# Nanobody substitutions at the interface with a Morganellaceae HEPN domain-containing protein

The starting design is a 116-residue nanobody (VHH) that lies against a strand and a neighboring helix of its target, a HEPN domain-containing protein from Morganellaceae. All structures and binding changes described here are computational predictions, and none has been checked by experiment.

Target sequence: MADFYLQLRTNSMTLKNLETHEEYTAEGEFSSSRLIIGDFYVAQSLLVQLIDAMKLNVRLPLTTHHRIVIQALEKNEGGLSPVEVRLLEEITVAAFNHKLKKVIVSHDELPMPQRQAEELLENN

Starting binder sequence: EVQLVESGGGLVQPGRSLTLSCAASGFPVSSKDMGWYRQAPGKQRELVAAIFIYGTIYADSVKGRFTISRDNAKNSIYLQMNSLRPEDTALYYCAAGGFFADWEYWGQGTQVTVSS

In silico complex, binder last:
């Protein structure tokens, strides 16, 4: 089991392993002019590639379940709508092949230091 | 027969640039996911950058300094490496197809050494 922090910016997503500090950034056209996720398929495909880059092997039957904090750092004026939150959760759960036991969407506007992200996962 | 041939490695001083090339034969580079890996002595092989139909991935250690690109006319991918550091010293491999850990095809590697 490992803890992850996913940051979304316009057409960019960064997945960070909070234990090893390994970090990969994927770029592709998944945002629209107004929405952080405008193309569900592109966003999910890129997140799958990030997970594969980290060699998590989530499609193997004996892989562990993980925990993740998700944060949109752009196109988040006034916080994410409930539809946007649900979409982020669904993309992430699907990309991890349901190997997640905790999924938290943060509404904070600033990037979180590692300790703050870990506290969210521990306390929720 | 599928082949991947890397070139462009060498000895360079810190802060300098290199461009690595990977020439593919046996398939169009537009048809497969492709990437660059590196392995330093005593370390595990790690993904540096990859290019897909829908986007690209970079390791954090190289983001902003390295750029992966595809040239369909030359059937090649490239890794532009700027602001090289001693920790970038490694054998760099081109890979194509499959999943990251189980890429179907691998090149022989090209050595990059960054030293004063």
């Amino acid at each position: 089991m490992a803890d992850f922090y996913l940051q979304l910016r316009t057409n960019s997503m960064t997945l960070k392993n909070l234990e090893t500090h390994e970090e990969y950034t994927a770029e592709g056209e998944f945002s629209s002019s107004r929405l952080i996720i405008g193309d569900f398929y592109v966003a999910q495909s890129l997140l799958v590639q990030l997970i594969d880059a980290m060699k998590l092997n989530v499609r193997l039957p004996l892989t562990t379940h993980h925990r993740i904090v998700i944060q949109a750092l752009e196109k988040n004026e006034g916080g994410l709508s409930p539809v946007e939150v649900r979409l982020l959760e669904e993309i992430t759960v699907a990309a991890f092949n349901h190997k997640l036991k905790k999924v938290i969407v943060s509404h904070d506007e600033l990037p979180m230091p590692q300790r703050q992200a870990e506290e969210l996962l521990e306390n929720n | 027969e599928v082949q991947l041939v890397e070139s462009g490695g060498g000895l360079v001083q810190p802060g300098r640039s290199l461009t690595l090339s990977c020439a593919a034969s046996g398939f169009p580079v537009s048809s497969k996911d492709m990437g660059w890996y590196r392995q330093a002595p005593g370390k595990q092989r790690e993904l540096v950058a990859a290019i897909f139909i829908y986007g690209t991935i970079y390791a954090d250690s190289v983001k902003g300094r390295f750029t992966i690109s595809r040239d369909n006319a030359k059937n090649s991918i490239y890794l532009q490496m700027n602001s090289l550091r001693p920790e970038d010293t490694a054998l760099y491999y081109c890979a194509a197809g499959g999943f990251f850990a189980d890429w179907e095809y691998w090149g022989q590697g090209t050595q990059v050494t960054v030293s004063s």

Residues are numbered sequentially along each chain, with no antibody numbering scheme. The binder's CDR2 and the framework just after it run alongside the target strand, where the backbones of binder T56, Y58 and D60 hydrogen-bond to those of target E27, T25 and E23, respectively. This also brings the negative charges of D60 and E23 close together. Binder L47 and A59 rest against target Y24, and binder K63 against target T25.

Binder I57 reaches between strand and helix, contacting target Y24, A26, Q49 and L50. Along the helix, binder Y54 meets target V42, binder F52 meets target Q49, and F100 of CDR3 meets target Q49 and D52.

Each mutant is made from, and compared with, the best design so far, called the working design.

## 1. G55P

When G55P is introduced into the working design, predicted binding to the target declines sharply. G55, in CDR2, only grazes target E27, G28 and L46, and the proline mutant cannot be placed reliably on the target. Glycine's contacts are too light to explain such a loss, so its value probably lies in its small size or in the backbone angles it allows. Proline adds bulk and restricts those angles. G55 stays.

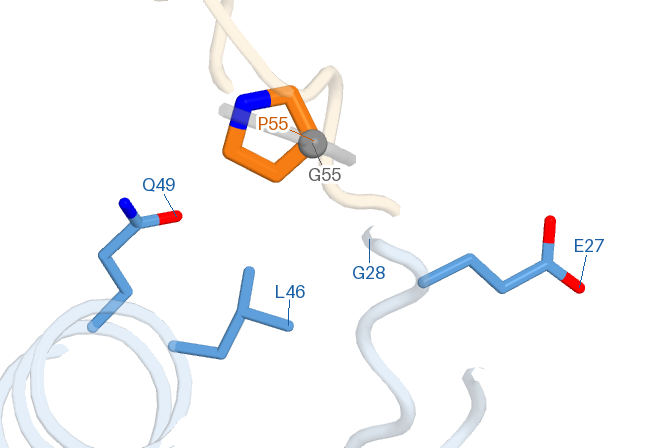
G55P near target E27, G28, L46 and Q49, with the old residue in gray, the new side chain in orange and target residues in blue. The close-ups each come from a single predicted structure, whose polar contacts are dashed; some don't hold up in repeat predictions, and the text doesn't count them.

## 2. I57E

As long as I57E is included, the binder is expected to underperform the working design by a wide margin. This CDR2 isoleucine sits among target Y24, A26, Q49 and L50, a largely nonpolar setting. With glutamate, no dependable bound arrangement emerges. A likely reason is that glutamate fits the site poorly and would have to shed water with no opposite charge to compensate. I57 is retained.

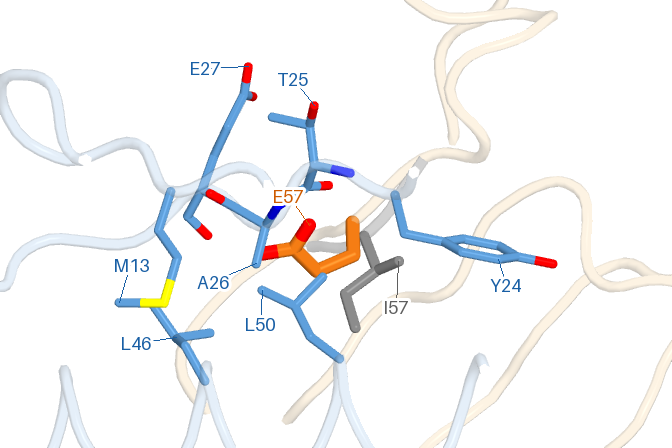
I57E laid onto the earlier design's pose, among target residues including Y24, A26, L46 and L50.

## 3. F52S

With F52S, the modelled binder appears to bind the target much more tightly. The CDR2 phenylalanine leans on target Q49, whereas serine forms a hydrogen bond to it. Binder F99, in CDR3, also comes into contact with Q49. A small hydroxyl group plausibly suits the glutamine's polar amide better than a bulky ring does, and may leave room for CDR3 to settle differently. F52S is carried forward into the working design.

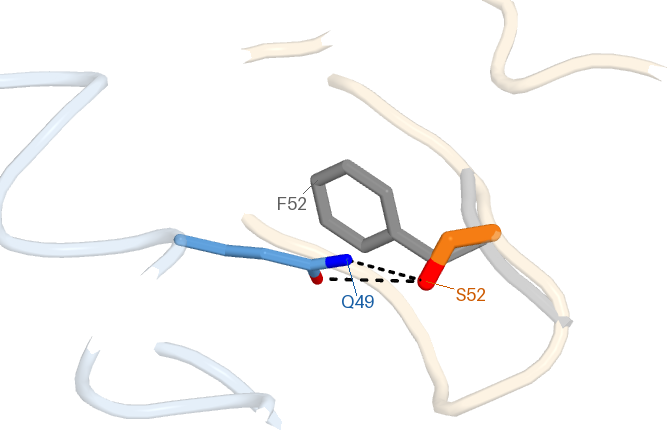
F52S beside target Q49.

## 4. Y54I

In this model, Y54I appears to leave the binder no better or worse at binding the target. In the working design, Y54 of CDR2 hydrogen-bonds to target Y41 and lies against Y41, V42, S45 and L46 on the helix. Isoleucine gives up the hydrogen bond and contacts target S45, L46 and Q49. Nonpolar contact a little farther along the helix seems to serve about equally well. The working design keeps Y54.

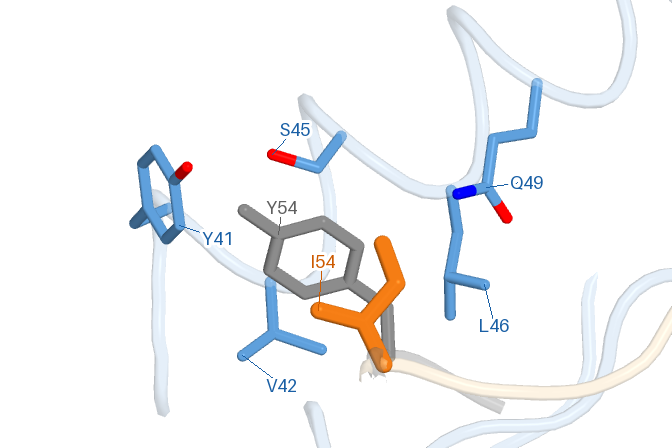
Y54I with target Y41, V42, S45, L46 and Q49.

## 5. F100Y

The predicted effect of F100Y on binding to the target is neutral. In the current working design, this CDR3 ring rests on target V48, and tyrosine does the same. The added hydroxyl finds no hydrogen-bonding partner on the target, so the two rings probably do the same job. The substitution is not adopted.

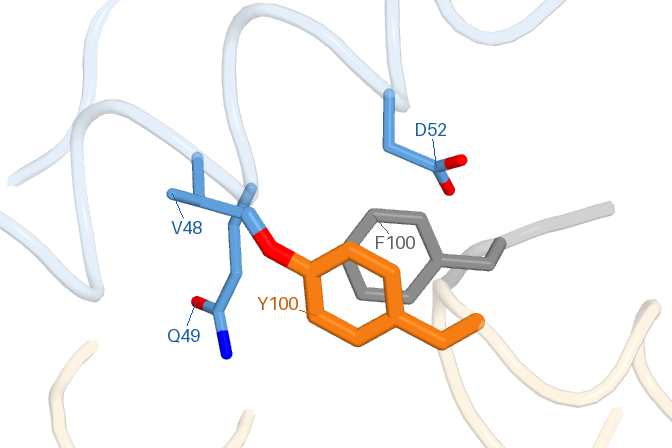
F100Y with target V48, Q49 and D52.

## 6. G55R

G55R yields a binder that is predicted to grip the target far less firmly than the working design does. Glycine passes lightly by target E27, G28 and L46, while the arginine mutant has no trustworthy placement. Arginine and proline have little in common, so their shared result suggests that this spot lacks room for a side chain, needs glycine's backbone freedom, or both. G55 remains.

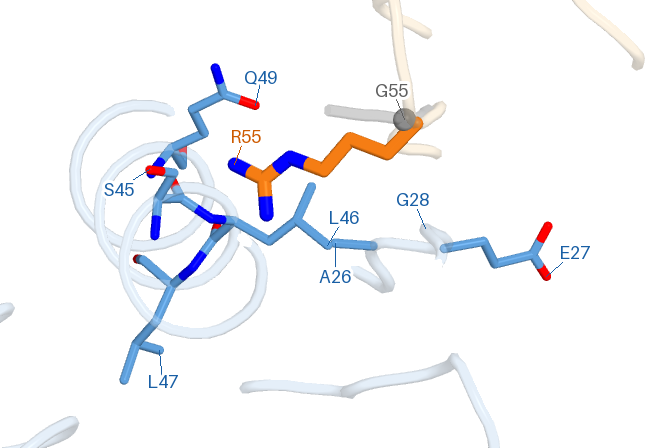
G55R laid onto the earlier design's pose, near target residues including E27, G28, S45 and L46.

## 7. Y58L

When Y58L is introduced, computed binding holds steady. This CDR2 residue engages target T25 through a hydrogen bond between the two backbones, and leucine preserves it. Because that bond uses no side-chain atoms, the aromatic ring appears dispensable. With nothing gained, the working design keeps Y58.

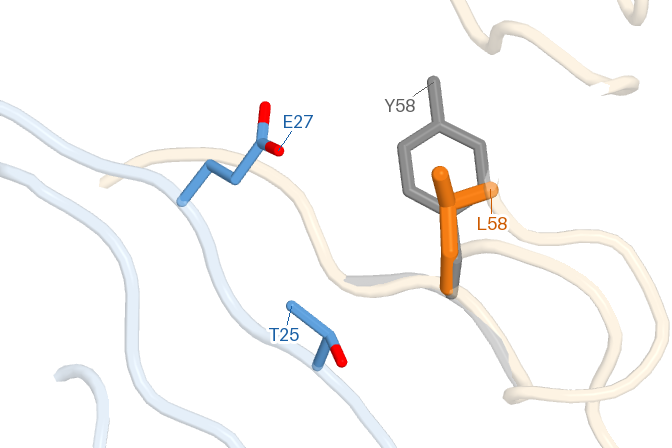
Y58L alongside target T25 and E27.

## 8. I57Y

A binder carrying I57Y is predicted to fall far short of the working design. Isoleucine nestles against target Y24, A26, Q49 and L50, but the tyrosine mutant does not settle into a credible complex. Its long, rigid side chain and polar tip may not fit between strand and helix. Together with I57E, this points to a site that wants a compact, nonpolar residue. I57 stays.

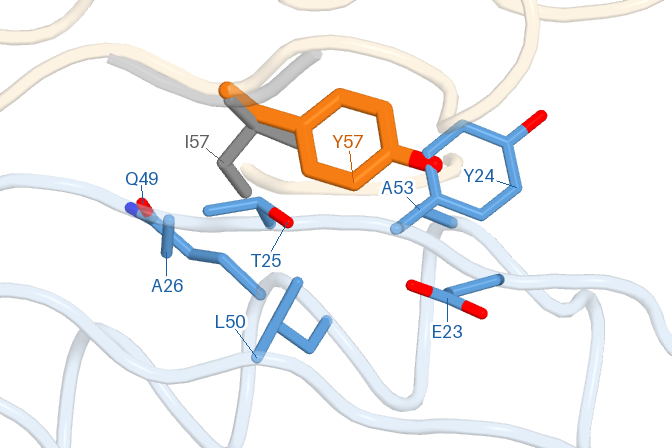
I57Y laid onto the earlier design's pose, among target residues including Y24, A26, Q49, L50 and A53.

## 9. F99S

With F99S, the binder is predicted to bind the target more tightly. F99 of CDR3 lies against target Q49 and D52, whereas serine only brushes D52. Its neighbors take up those contacts: binder F100 now meets target Q49, and binder A101 meets target D52. The benefit therefore seems indirect, with removal of the ring letting the rest of the loop sit better on the helix. The working design now carries F52S+F99S.

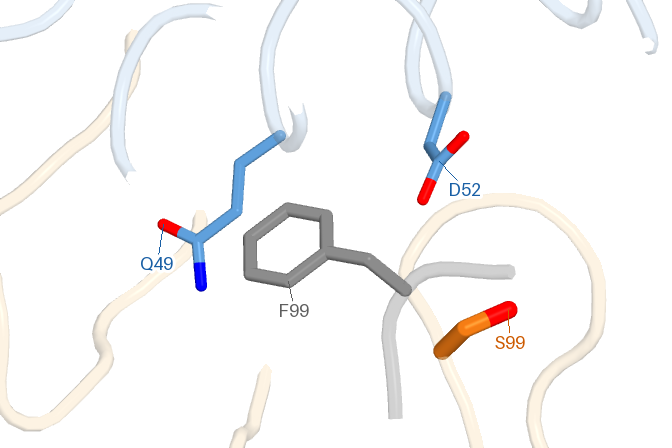
F99S near target Q49 and D52.

## 10. F100N

In this model, F100N appears to leave the binder worse at binding the target. Binder F100 now spans target Q49, D52 and A53. Asparagine still touches D52 and A53, and it hydrogen-bonds to the backbone of Q49. That bond apparently does not make up for the lost nonpolar surface, perhaps because an amide must give up bonds to water in order to form it. F100 is kept.

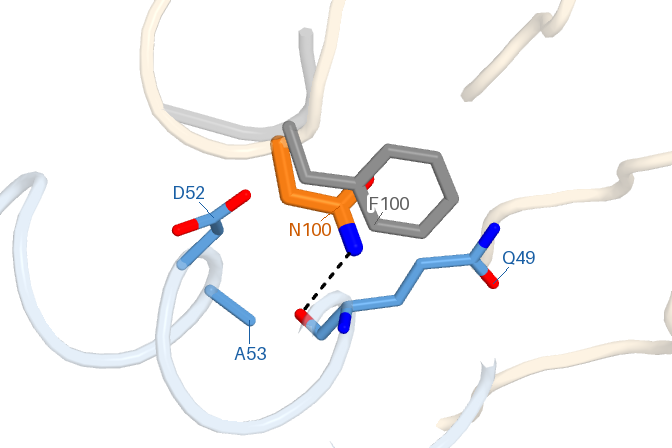
F100N with target Q49, D52 and A53.

## 11. F100M

For F100M, the prediction is no appreciable effect on binding. Methionine keeps the contacts with target Q49 and D52, though not with A53. Elsewhere, binder D33 gains a hydrogen bond to target Q49, while the backbone of binder L47 loses its bond to target Y24. These changes may offset each other, and a flexible nonpolar chain seems an adequate stand-in for the ring. The working design is unchanged.

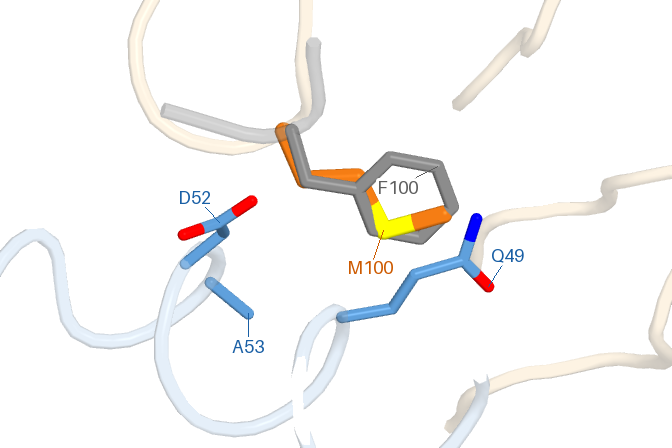
F100M beside target Q49, D52 and A53.

## 12. F100Q

F100Q yields a binder with a weaker predicted grip on the target than the working design has. Where phenylalanine sits closely on target Q49, D52 and A53, glutamine only skims V48, D52 and R59. Binder A101 also loses its contact with target D52, although binder L47 gains one with target A53. Glutamine is close to methionine in size, which suggests that polarity is the problem. The substitution is set aside.

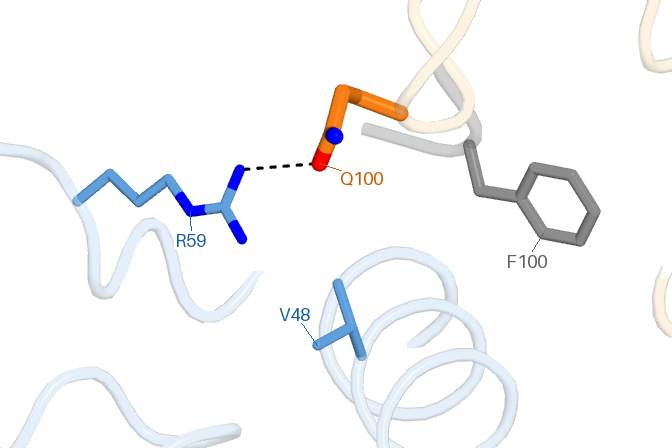
F100Q with the old binder laid onto the new pose, near target V48 and R59.

## 13. F100R

When F100R is introduced into the working design, predicted binding declines. The ring's contacts with target Q49, D52 and A53 give way to a glancing touch on D52, while binder L47 picks up target A53. Arginine could in principle pair with the acidic D52, but no salt bridge appears in the model. The charged side chain probably favors solvent over this patch of helix. F100 stays.

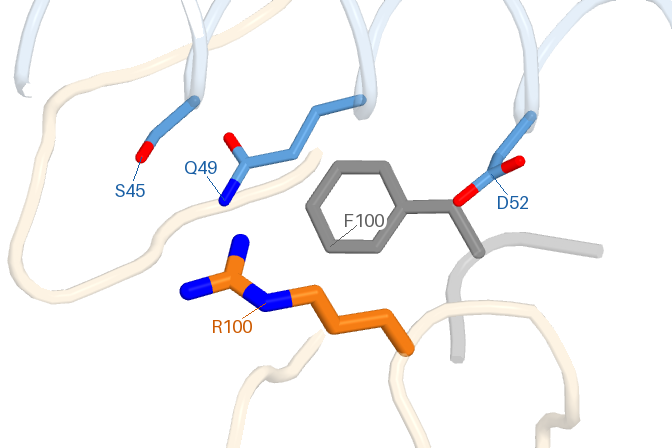
F100R with the old binder laid onto the new pose, near target S45, Q49 and D52.

## 14. Y58H

With Y58H included, the binder is expected to track the working design closely. Histidine maintains the main-chain hydrogen bond to target T25, as tyrosine and leucine do. Similar results from such different side chains support the view that binder position 58 contributes mainly through its backbone. Y58 is retained.

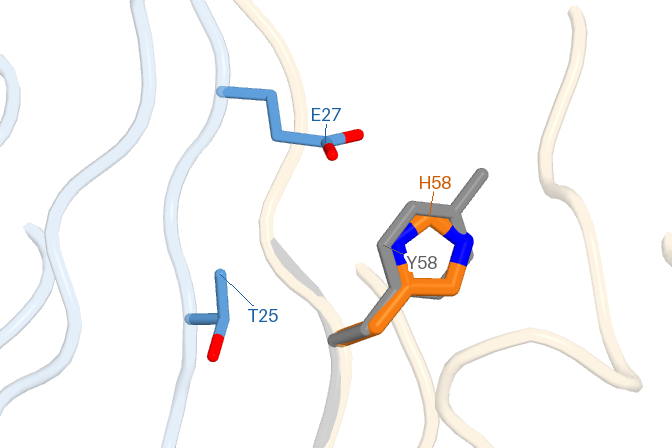
Y58H alongside target T25 and E27.

## 15. T56R

With T56R, the modelled binder appears to bind the target about as tightly as before. This CDR2 position keeps its backbone hydrogen bond to target E27, and binder Y58 gains a contact with the same residue. The arginine forms no salt bridge with the glutamate, so here too the backbone seems to do the work. The working design keeps T56.

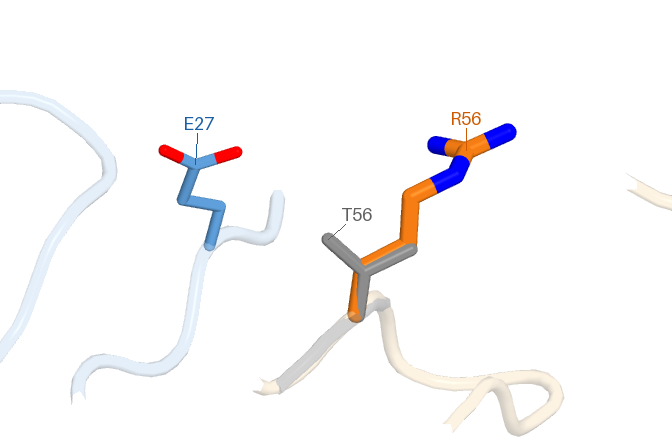
T56R beside target E27.

## 16. Y54F

In this model, Y54F leaves binding essentially where it was. Removing the hydroxyl removes the hydrogen bond and contact with target Y41, but the ring still lies on target V42, S45 and L46. As with Y54I, the bond to Y41 looks optional. Contact with S45 and L46 is common to tyrosine, isoleucine and phenylalanine, and may be the useful part. Y54 stays.

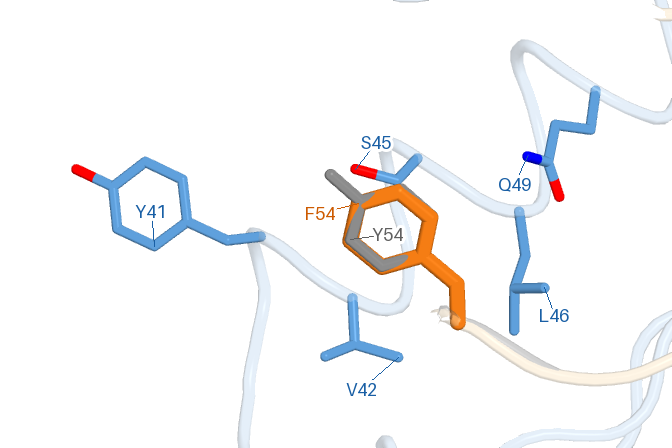
Y54F with target Y41, V42, S45, L46 and Q49.

## 17. F100I

F100I is computed to be neither favorable nor unfavorable for binding. Isoleucine covers target Q49, D52 and A53, as phenylalanine does. The backbone hydrogen bond from binder L47 to target Y24 is lost without evident cost. Along with F100M, this suggests that nonpolar character matters more than aromaticity at this position. The substitution is not carried forward.

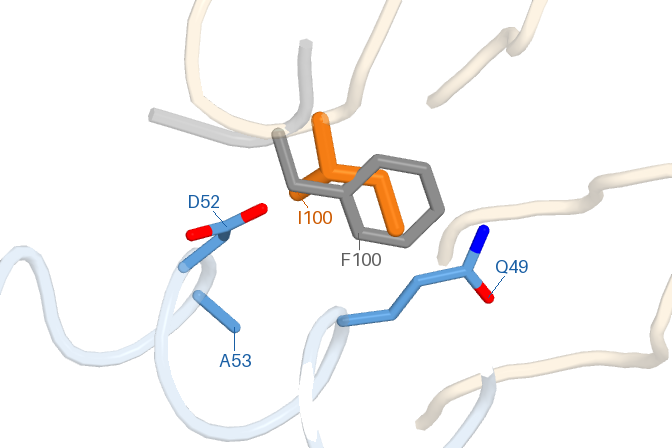
F100I against target Q49, D52 and A53.

## The best design

The best design overall is F52S+F99S, which is predicted to bind far better than the starting design and has a confidently modelled interface.

Final binder sequence: EVQLVESGGGLVQPGRSLTLSCAASGFPVSSKDMGWYRQAPGKQRELVAAISIYGTIYADSVKGRFTISRDNAKNSIYLQMNSLRPEDTALYYCAAGGSFADWEYWGQGTQVTVSS

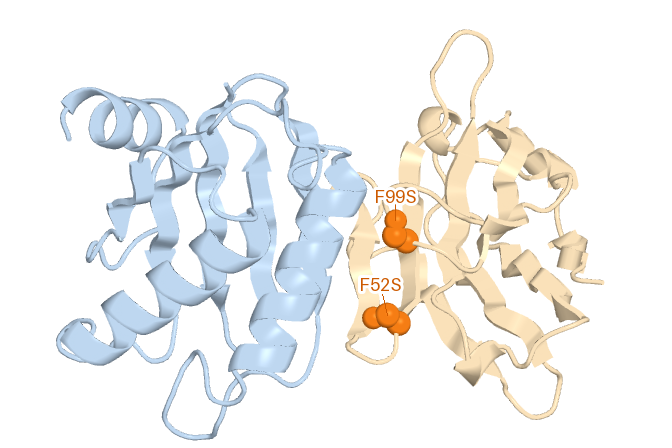
The whole final complex, with the target in pale blue, the binder in pale orange and the side chains changed by F52S+F99S as orange spheres.

## What this target wants from a binder

The predictions favor a binder that pairs its backbone with the target strand from E23 to E27 and sets a compact nonpolar side chain, I57, between that strand and the helix. They also favor glycine at binder position 55. Proline or arginine at 55, and glutamate or tyrosine at 57, bring the largest predicted losses and are best avoided. Binder positions 56 and 58 accept the replacements tried, all of which preserve the backbone pairing.

Along the helix, the predictions prefer serine to phenylalanine at binder positions 52 and 99. S52 hydrogen-bonds to target Q49, while S99 appears to make room for binder F100 and A101. Binder position 54 does about equally well with tyrosine, phenylalanine or isoleucine against target S45 and L46. Binder position 100 calls for a sizable nonpolar side chain, such as phenylalanine, methionine or isoleucine, over target Q49 and D52. Asparagine, glutamine and arginine are predicted to weaken binding there, even though those target residues are themselves polar.